Student: Which two sequences are we starting from?

Tutor: The target is the Immunity protein 30 domain-containing protein from Gammaproteobacteria: MSLVEQLKSVDRGKFKGVEHYKPSDVAPVLIALVDLDDESCNENIYNQALFAIGNNHGGTYYLAFQEALNFILISAVEGSSEVSRSCALEMLTDIHCAFVPELTQEIFHLYDKLQSDVKKEVKEFYPKLLELADLKDESQRNRKLACDLIEFIRDPEC
The binder is an antibody Fv, heavy chain (HC) then light chain (LC): VH: QVQLQQWGAGLLKPSETLSLTCAVYGGSLRFFSWSWIRQPPGKGLEWIGEIDDSGSTNYNPSLKSRVTISVDTSKNQFSLKLSSVTAADTAVYYCARALGKGPNRRFRNWGQGTLVTVSS VL: DVVMTQSPLSLPVTPGEPASISCRSSQSLVDSNGISYLDWYLQKPGQSPQLLIYLALKRASGVPDRFSGSGSGTDFTLKISRVEAEDVGVYYCMQTLQSPYTFGQGTKVEIK

In silico complex, binder last:
């Protein structure tokens, strides 16, 4: 099953979500992000992606986001354009350093596990970030973003 | 390890402008929010304001007319200016890195503090 | 502004015994997401403040497990299960739900 098919196969409607969670938004916007090739539209798709996986105003991510995290990780390396890879790298930085879980009271006991699992998955991507940071065919901007994320992964406070 | 080091003039006369600089070592200004917080001698902490890496600022309304916070990304530094000082502005001033976004603010890294005394 | 009120303001303690500090806010610190935006800081003598607890409940990295936070809404507590000599200093709660961010008056913890 392709990565896109795996992303689409998850029934996000069964996850308990907060008021603004729209499960039907997640797969379409993440697919649009990886296929992004119009620089004039990248900020709009980026913001839509952050609002699909969480609440960008509050710096939060939803429980169902974890099922899409691998898609974003792979998009940072294999996204179709420089811009799509930039957006994935910037999302990962927000997720790792700034965002926290947003959970209803009924499932708030999952908070620590969700956060630690998300951070662990991003940290396990570290060897790929090292490769990306030195990749001569990759843009200077994206090599810098990879270096920044490497720095943030090493920061015990993030 | 991210470390913040701060400096600036420690003795001012009334009506002068307080000017402090905070340098960031072992990390980048990018992405995070950066604050100034002060503590009058023997008293509690007061948040002065913050700046993000885009240059967007948010100031304590009690000080807003006199406060300017700036960032210099080329030097990896941010600064505080507080105009028209009086004796009430005597305090230890701290710079700090805030982790998080929106209301999810936590001041994880602090500078060493700078005592600024405004003479009478 | 959100007013943060700590109790007690002075707390003499005996090493090895528990300690408890209360913080009350003038407004609820819970947003629609169920998260309370309340932090706890310790300022040891002659030092800068250091983060202990964030989001009311979460221990910051490197903070010993004898420190715990509890509470929601307007009433919050910091507990130290077994006070050690290195725990002396002034403890502050702080809210970040609304700008300006505001601190409590501080609770001075001393060994008696």
């Amino acid at each position: 099953m392709s990565l896109v098919e795996q992303l689409k196969s998850v029934d996000r409607g069964k996850f308990k979500g907060v008021e603004h969670y729209k499960p039907s938004d997640v797969a379409p916007v993440l697919i649009a992000l990886v296929d992004l090739d119009d620089e004039s539209c990248n900020e709009n798709i980026y913001n839509q992606a952050l609002f699909a996986i969480g609440n960008n105003h509050g710096g939060t991510y939803y429980l169902a986001f974890q099922e899409a995290l691998n898609f974003i990780l792979i998009s940072a390396v294999e996204g179709s354009s420089e811009v799509s890879r930039s957006c994935a790298l910037e999302m990962l930085t927000d997720i790792h350093c700034a965002f926290v879980p947003e959970l209803t009271q009924e499932i708030f006991h999952l908070y620590d596990k969700l956060q630690s699992d998300v951070k662990k998955e991003v940290k396990e991507f570290y060897p790929k970030l090292l490769e990306l940071a030195d990749l001569k065919d990759e843009s200077q901007r994206n090599r810098k973003l990879a270096c920044d994320l490497i720095e943030f992964i090493r920061d015990p406070e993030c | 390890q991210v470390q913040l080091q701060q400096w600036g003039a420690g003795l001012l006369k009334p009506s002068e402008t307080l000017s402090l600089t905070c340098a960031v070592y072992g990390g980048s200004l990018r992405f995070f929010s950066w604050s100034w917080i002060r503590q009058p001698p023997g008293k509690g902490l007061e948040w002065i304001g913050e700046i993000d890496d885009s240059g967007s600022t948010n100031y304590n309304p009690s000080l807003k007319s006199r406060v300017t916070i700036s960032v210099d990304t080329s030097k990896n530094q941010f600064s505080l200016k507080l105009s028209s000082v009086t004796a009430a502005d005597t305090a230890v001033y701290y710079c700090a890195r805030a982790l998080g976004k929106g209301p999810n603010r936590r001041f994880r890294n602090w500078g060493q503090g700078t005592l600024v005394t405004v003479s009478s | 502004d959100v007013v943060m009120t700590q109790s007690p303001l002075s707390l003499p303690v005996t090493p090895g015994e528990p300690a408890s500090i209360s913080c009350r806010s003038s407004q609820s610190l819970v947003d629609s997401n169920g998260i309370s935006y309340l932090d706890w800081y310790l300022q040891k003598p002659g030092q800068s403040p250091q983060l202990l607890i964030y989001l009311a409940l979460k221990r910051a990295s490197g903070v010993p497990d004898r420190f715990s936070g509890s509470g929601s809404g307007t009433d919050f507590t910091l507990k130290i299960s077994r006070v050690e000599a290195e725990d002396v200093g002034v403890y502050y709660c702080m809210q970040t739900l609304q700008s300006p961010y505001t601190f409590g008056q501080g609770t001075k913890v001393e060994i008696k």
Residues are numbered sequentially along each chain. All structures and binding effects here are computed by a model, not measured, so whether any candidate really binds is unknown.

Student: What does the site look like?

Tutor: It mixes greasy and acidic patches. In the starting model, HC F31 and F32 lie against target residues including C97, A98 and F152. Basic side chains face target acids: HC R30 pairs with D148, HC K101 with D94, HC R97 with D155 and E157, and LC K58 with D112. LC L55 and L57 rest on V100 and F108.

Student: First candidate: HC R106K, in CDR-H3. Does it cost us anything in binding to the target?

Tutor: No, it is predicted to gain binding, and K106 is carried forward. R106 only grazes the target's C97 and V100, and K106 only V100. Positive charge is kept, and the contacts don't explain the gain.

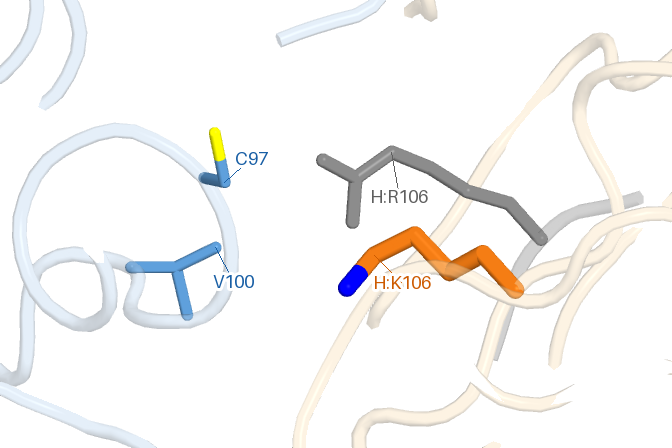
HC R106K, with the old side chain in gray, the new one in orange and target residues C97 and V100 in blue. Throughout, dashed lines are the polar contacts of just the one model drawn; the text follows the consensus of the predictions, so the two can differ.

Student: Next, HC F32Y with LC N33H and LC Y37K. For my report, what is the expected effect on binding?

Tutor: Expected to diminish it, by a large margin, so the current lead stays. Before the edits, F32 sits against the target's F152 and C158, N33 touches E102, and Y37 has no lasting contact. The edited model has no trustworthy pose, so its new contacts can't be read. Tyrosine's added hydroxyl may suit F32's greasy surroundings poorly, but the three edits can't be separated.

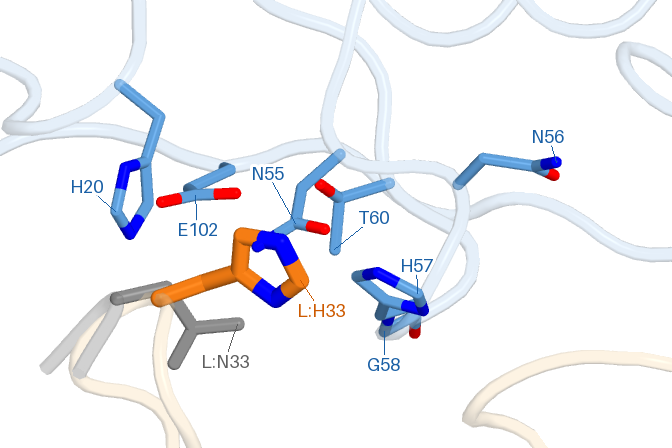
LC N33H laid onto the earlier design's pose, with target residues H20, N55, N56, H57, G58, T60 and E102.

Student: Any binding benefit from LC Y101P, in CDR-L3?

Tutor: Yes, a predicted benefit, and P101 joins the current lead. Neither side chain holds a steady target contact. The changes are elsewhere: LC N33 now meets V18 and L103 and shares a backbone-to-backbone H-bond with Q105, but leaves E102, while HC P103 loses G58 and LC L57 loses F108. That mix doesn't clearly account for the gain.

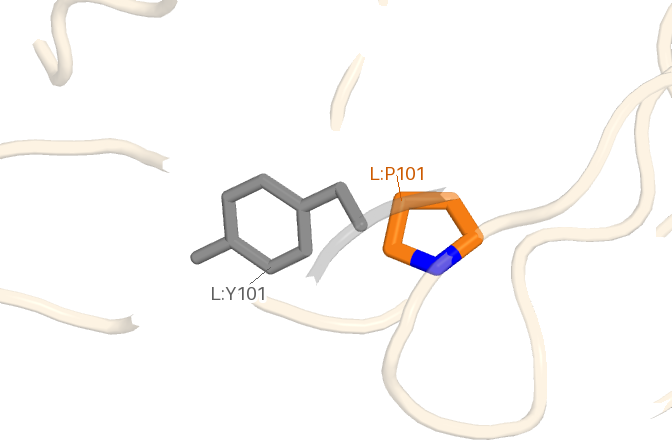
LC Y101P, where no target residue is close enough to be drawn.

Student: Does combining HC F32H, HC R97Y and LC I35H cost us anything?

Tutor: Yes, much of the predicted binding is lost, and none of the three is kept. In the lead, F32 nestles against C97, F152 and C158, R97 forms a salt bridge with D155, and I35 covers Q105 and F108. The new pose is too uncertain to read. One likely factor is that tyrosine can't replace arginine's charge opposite D155, though the blame can't be divided.

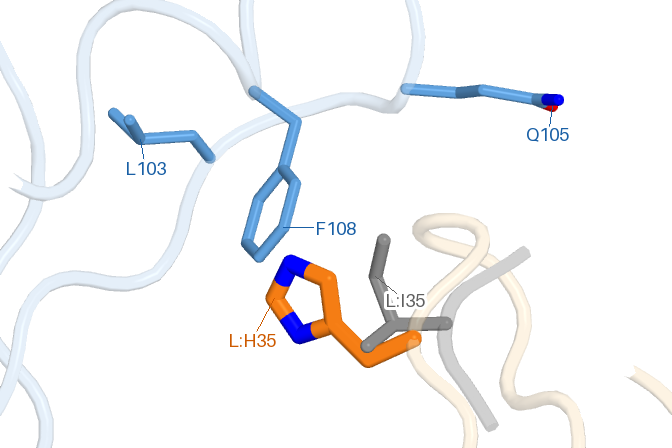
LC I35H, with target residues L103, Q105 and F108.

Student: And HC F31H, in CDR-H1? A short answer on its expected effect, please.

Tutor: Expected to have no real effect, so the current lead keeps F31. Phenylalanine touches T93, D94 and F152. Histidine gives up F152 but reaches E90 and H-bonds to D94. HC R30 also trades its salt bridge with D148 for one with E90. Polar contacts plausibly make up for the lost greasy one.

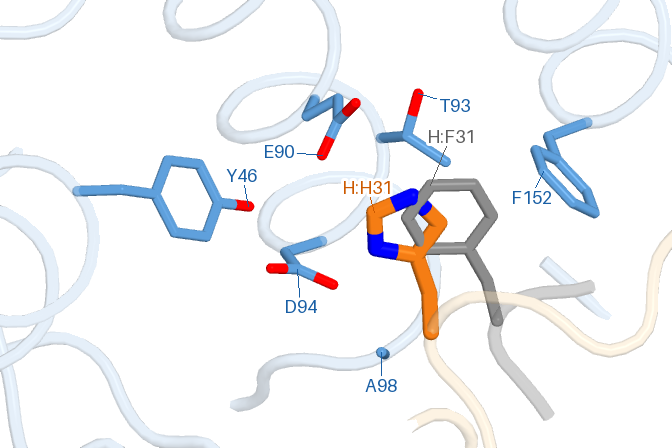
HC F31H, with target residues Y46, E90, T93, D94, A98 and F152.

Student: Any benefit from HC R97K, K101S and R108N together, all in CDR-H3?

Tutor: None. It's a liability, predicted far worse, and the lead is unchanged. R97 pairs with D155, R108 with E157, and K101 H-bonds to N56 while lying against G59 and F99. No dependable pose emerges afterwards. R97K keeps its charge, but the other two edits remove positive charge from an acidic neighborhood, which may hurt. The set doesn't show which edit matters most.

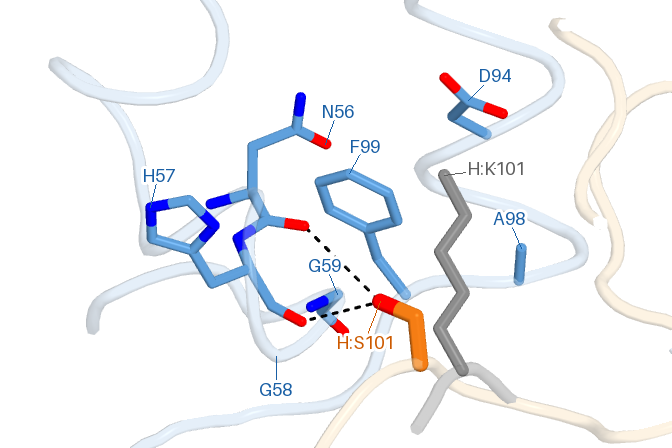
HC K101S, with target residues N56, H57, G58, G59, D94, A98 and F99.

Student: LC I35V is a small trim in CDR-L1. Does it cost us binding?

Tutor: Yes, some binding is predicted to be lost, and I35 stays. Isoleucine touches both Q105 and F108, whereas valine keeps only F108. The smaller side chain probably covers less of the target.

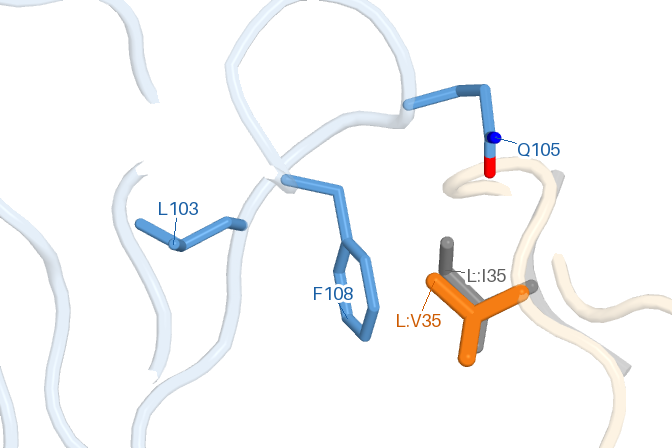
LC I35V, with target residues L103, Q105 and F108.

Student: What is the expected effect of HC L29I, HC F32L and LC S99D together?

Tutor: Expected to enhance binding, so all three enter the current lead. L32 contacts A98 and F152, where F32 had C97, F152 and C158. Positions HC 29 and LC 99 lack steady target contacts before and after. HC V2 gains P156 and E157, but HC L99 loses E157 and HC K101 loses its H-bond to N56. The contacts don't settle which edit helps.

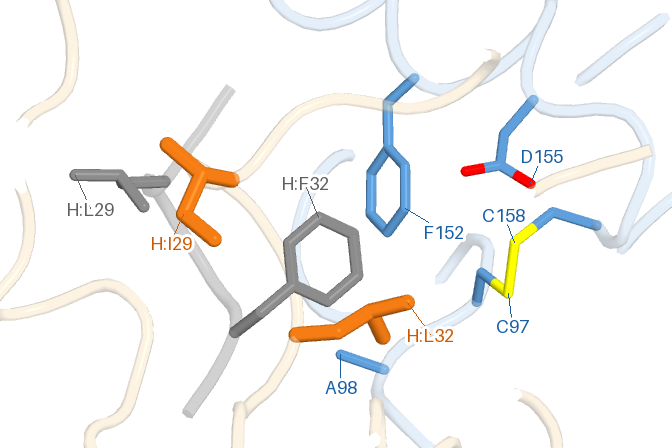
HC F32L and L29I, with target residues C97, A98, F152, D155 and C158.

Student: Then take HC L32F alone, back to phenylalanine. Any benefit?

Tutor: None; it is predicted to be worse, and L32 stays. F32 regains C97 and C158 but leaves A98. Meanwhile V2 loses P156 and E157, and R30 loses its salt bridge with E151. Those distant losses may outweigh the local contacts. In this background, leucine is the favored choice.

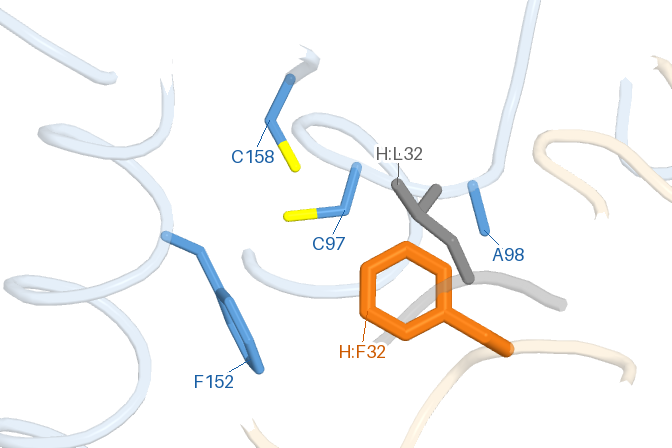
HC L32F, with target residues C97, A98, F152 and C158.

Student: Does HC G100Y with HC K101Y and LC N33H cost us anything?

Tutor: Yes, a large predicted loss, so the lead stands. Y100 spreads over C97, A98, F99 and V100 and H-bonds to Q115, where G100 made only slight contact. H33 keeps N33's H-bonds to E102 and Q105. But Y101 touches only A98, giving up G59, F99 and K101's salt bridge with D94. Losing that charge pair is a plausible cause, though not an isolated one.

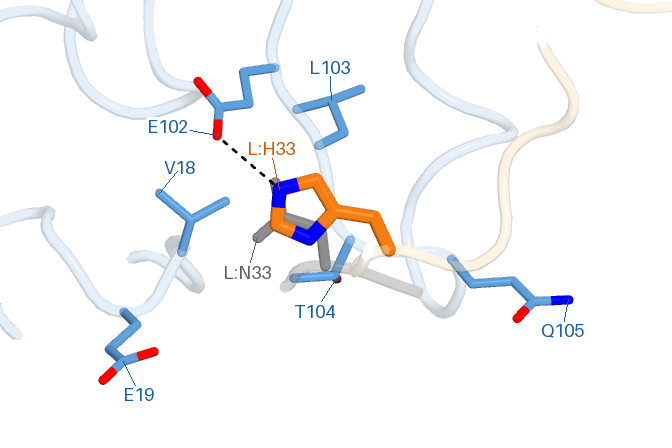
LC N33H, with target residues V18, E19, E102, L103, T104 and Q105.

Student: HC L32F again, now with N104E and K106R: what should I report?

Tutor: Expected to diminish binding, severely; nothing is carried forward. F32 now meets only C97. E104 touches G58, T60 and V100, but N104's side-chain H-bond to the backbone of G58 is gone. R106 gains an H-bond to Y111. L32F alone was predicted to do less harm, so the other edits probably add to it, but their shares are unknown.

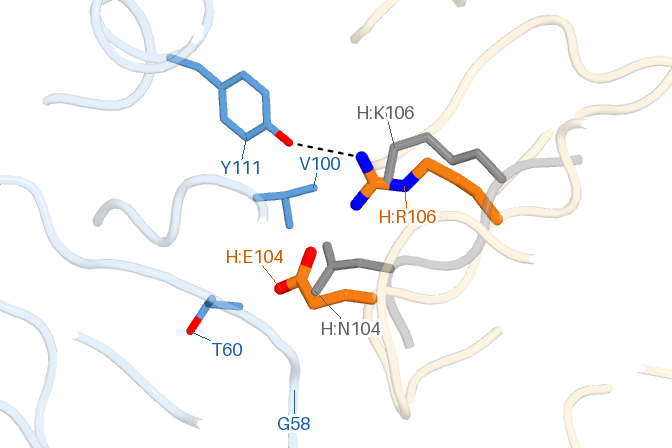
HC N104E and K106R, with target residues G58, T60, V100 and Y111.

Student: Any benefit from LC I35T?

Tutor: None; the predicted loss is large, and I35 remains. T35 has no steady contact, so Q105 and F108 are both given up, and the whole pose shifts. Threonine's polar hydroxyl probably suits this greasy contact less well.

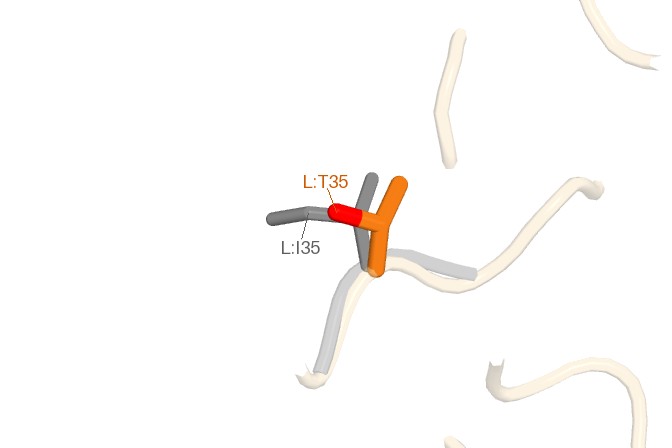
LC I35T, the old binder laid onto the new pose, with no target residue close enough to be drawn.

Student: HC L99 makes only light contact with C97 and E157. Does L99A cost us anything?

Tutor: Yes, binding is predicted to drop, and L99 stays. A99 has no steady contact. L32 swaps F152 for C97, and V2 loses P156 and E157, while K101 gains an H-bond to N56. Alanine's small side chain probably leaves too little greasy surface here.

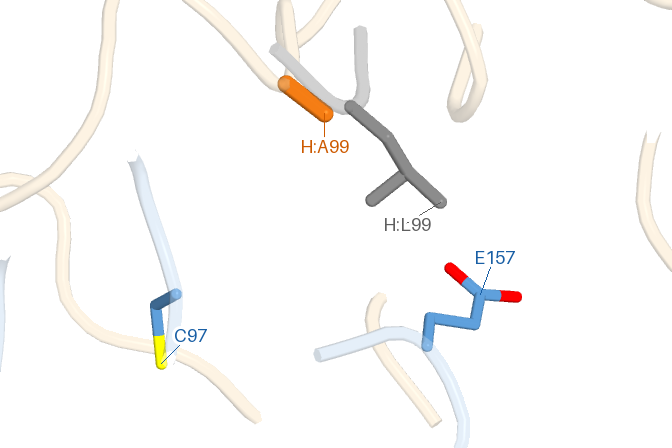
HC L99A, with target residues C97 and E157.

Student: And the expected effect of HC L32R, HC K101Y and LC D99Q?

Tutor: Expected to diminish binding greatly, so the lead is kept. R32 touches C97 and H-bonds to its backbone, but abandons A98 and F152. Y101 again trades G59, F99 and the D94 salt bridge for A98. Position LC 99 still lacks steady contact. Charge placed at a greasy spot, and charge removed opposite D94, may both contribute.

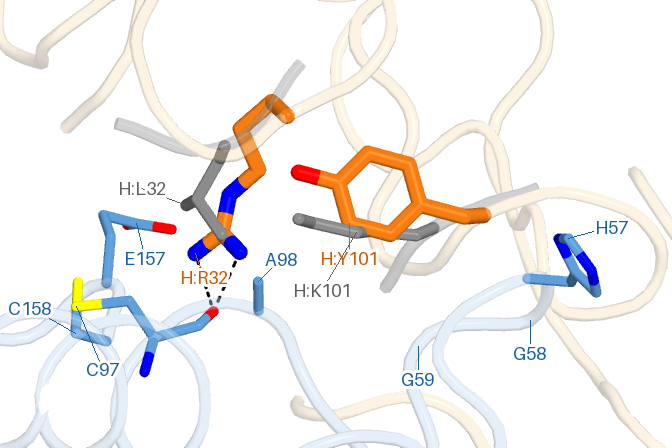
HC K101Y and L32R, with target residues H57, G58, G59, C97, A98, E157 and C158.

Student: So which design finishes best?

Tutor: The one carrying HC L29I, F32L and R106K with LC S99D and Y101P, predicted to bind far better than the start: VH: QVQLQQWGAGLLKPSETLSLTCAVYGGSIRFLSWSWIRQPPGKGLEWIGEIDDSGSTNYNPSLKSRVTISVDTSKNQFSLKLSSVTAADTAVYYCARALGKGPNRKFRNWGQGTLVTVSS VL: DVVMTQSPLSLPVTPGEPASISCRSSQSLVDSNGISYLDWYLQKPGQSPQLLIYLALKRASGVPDRFSGSGSGTDFTLKISRVEAEDVGVYYCMQTLQDPPTFGQGTKVEIK

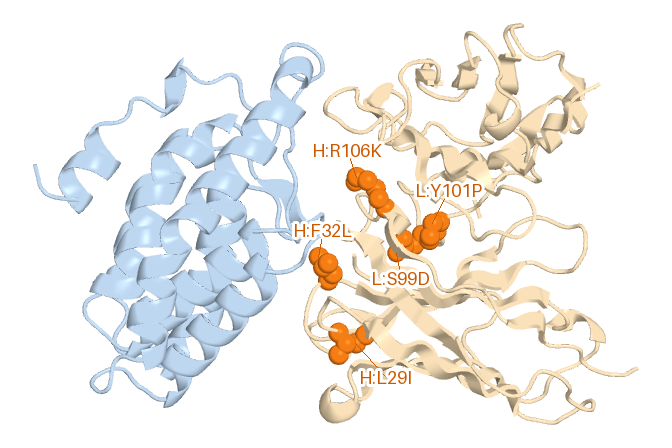
The whole final complex, target pale blue and binder pale orange, with side chains that differ from the start as orange spheres.

Student: What does this target want from a binder?

Tutor: The predictions favor greasy side chains at three positions. LC 35 wants isoleucine: valine is worse and threonine far worse. HC 32 wants leucine over phenylalanine in the final background, and HC 99 leucine over alanine. HC 31 is more tolerant, with phenylalanine and histidine about equal.

They also favor positive charge facing the target's acids: HC R30 toward D148 and E151, R97 toward D155, K101 toward D94, and LC K58 toward D112. Every set replacing K101 or R97 does badly, but always alongside other edits, and R30 and K58 are never edited.

Keep HC N104 and LC N33 for their H-bonds, though their replacements too were tried only in groups. Avoid polar or charged side chains at HC 32, with the same doubt, and at LC 35. Finally, HC R106K and LC Y101P are favored without a clear contact to explain them, so contacts alone are an incomplete guide.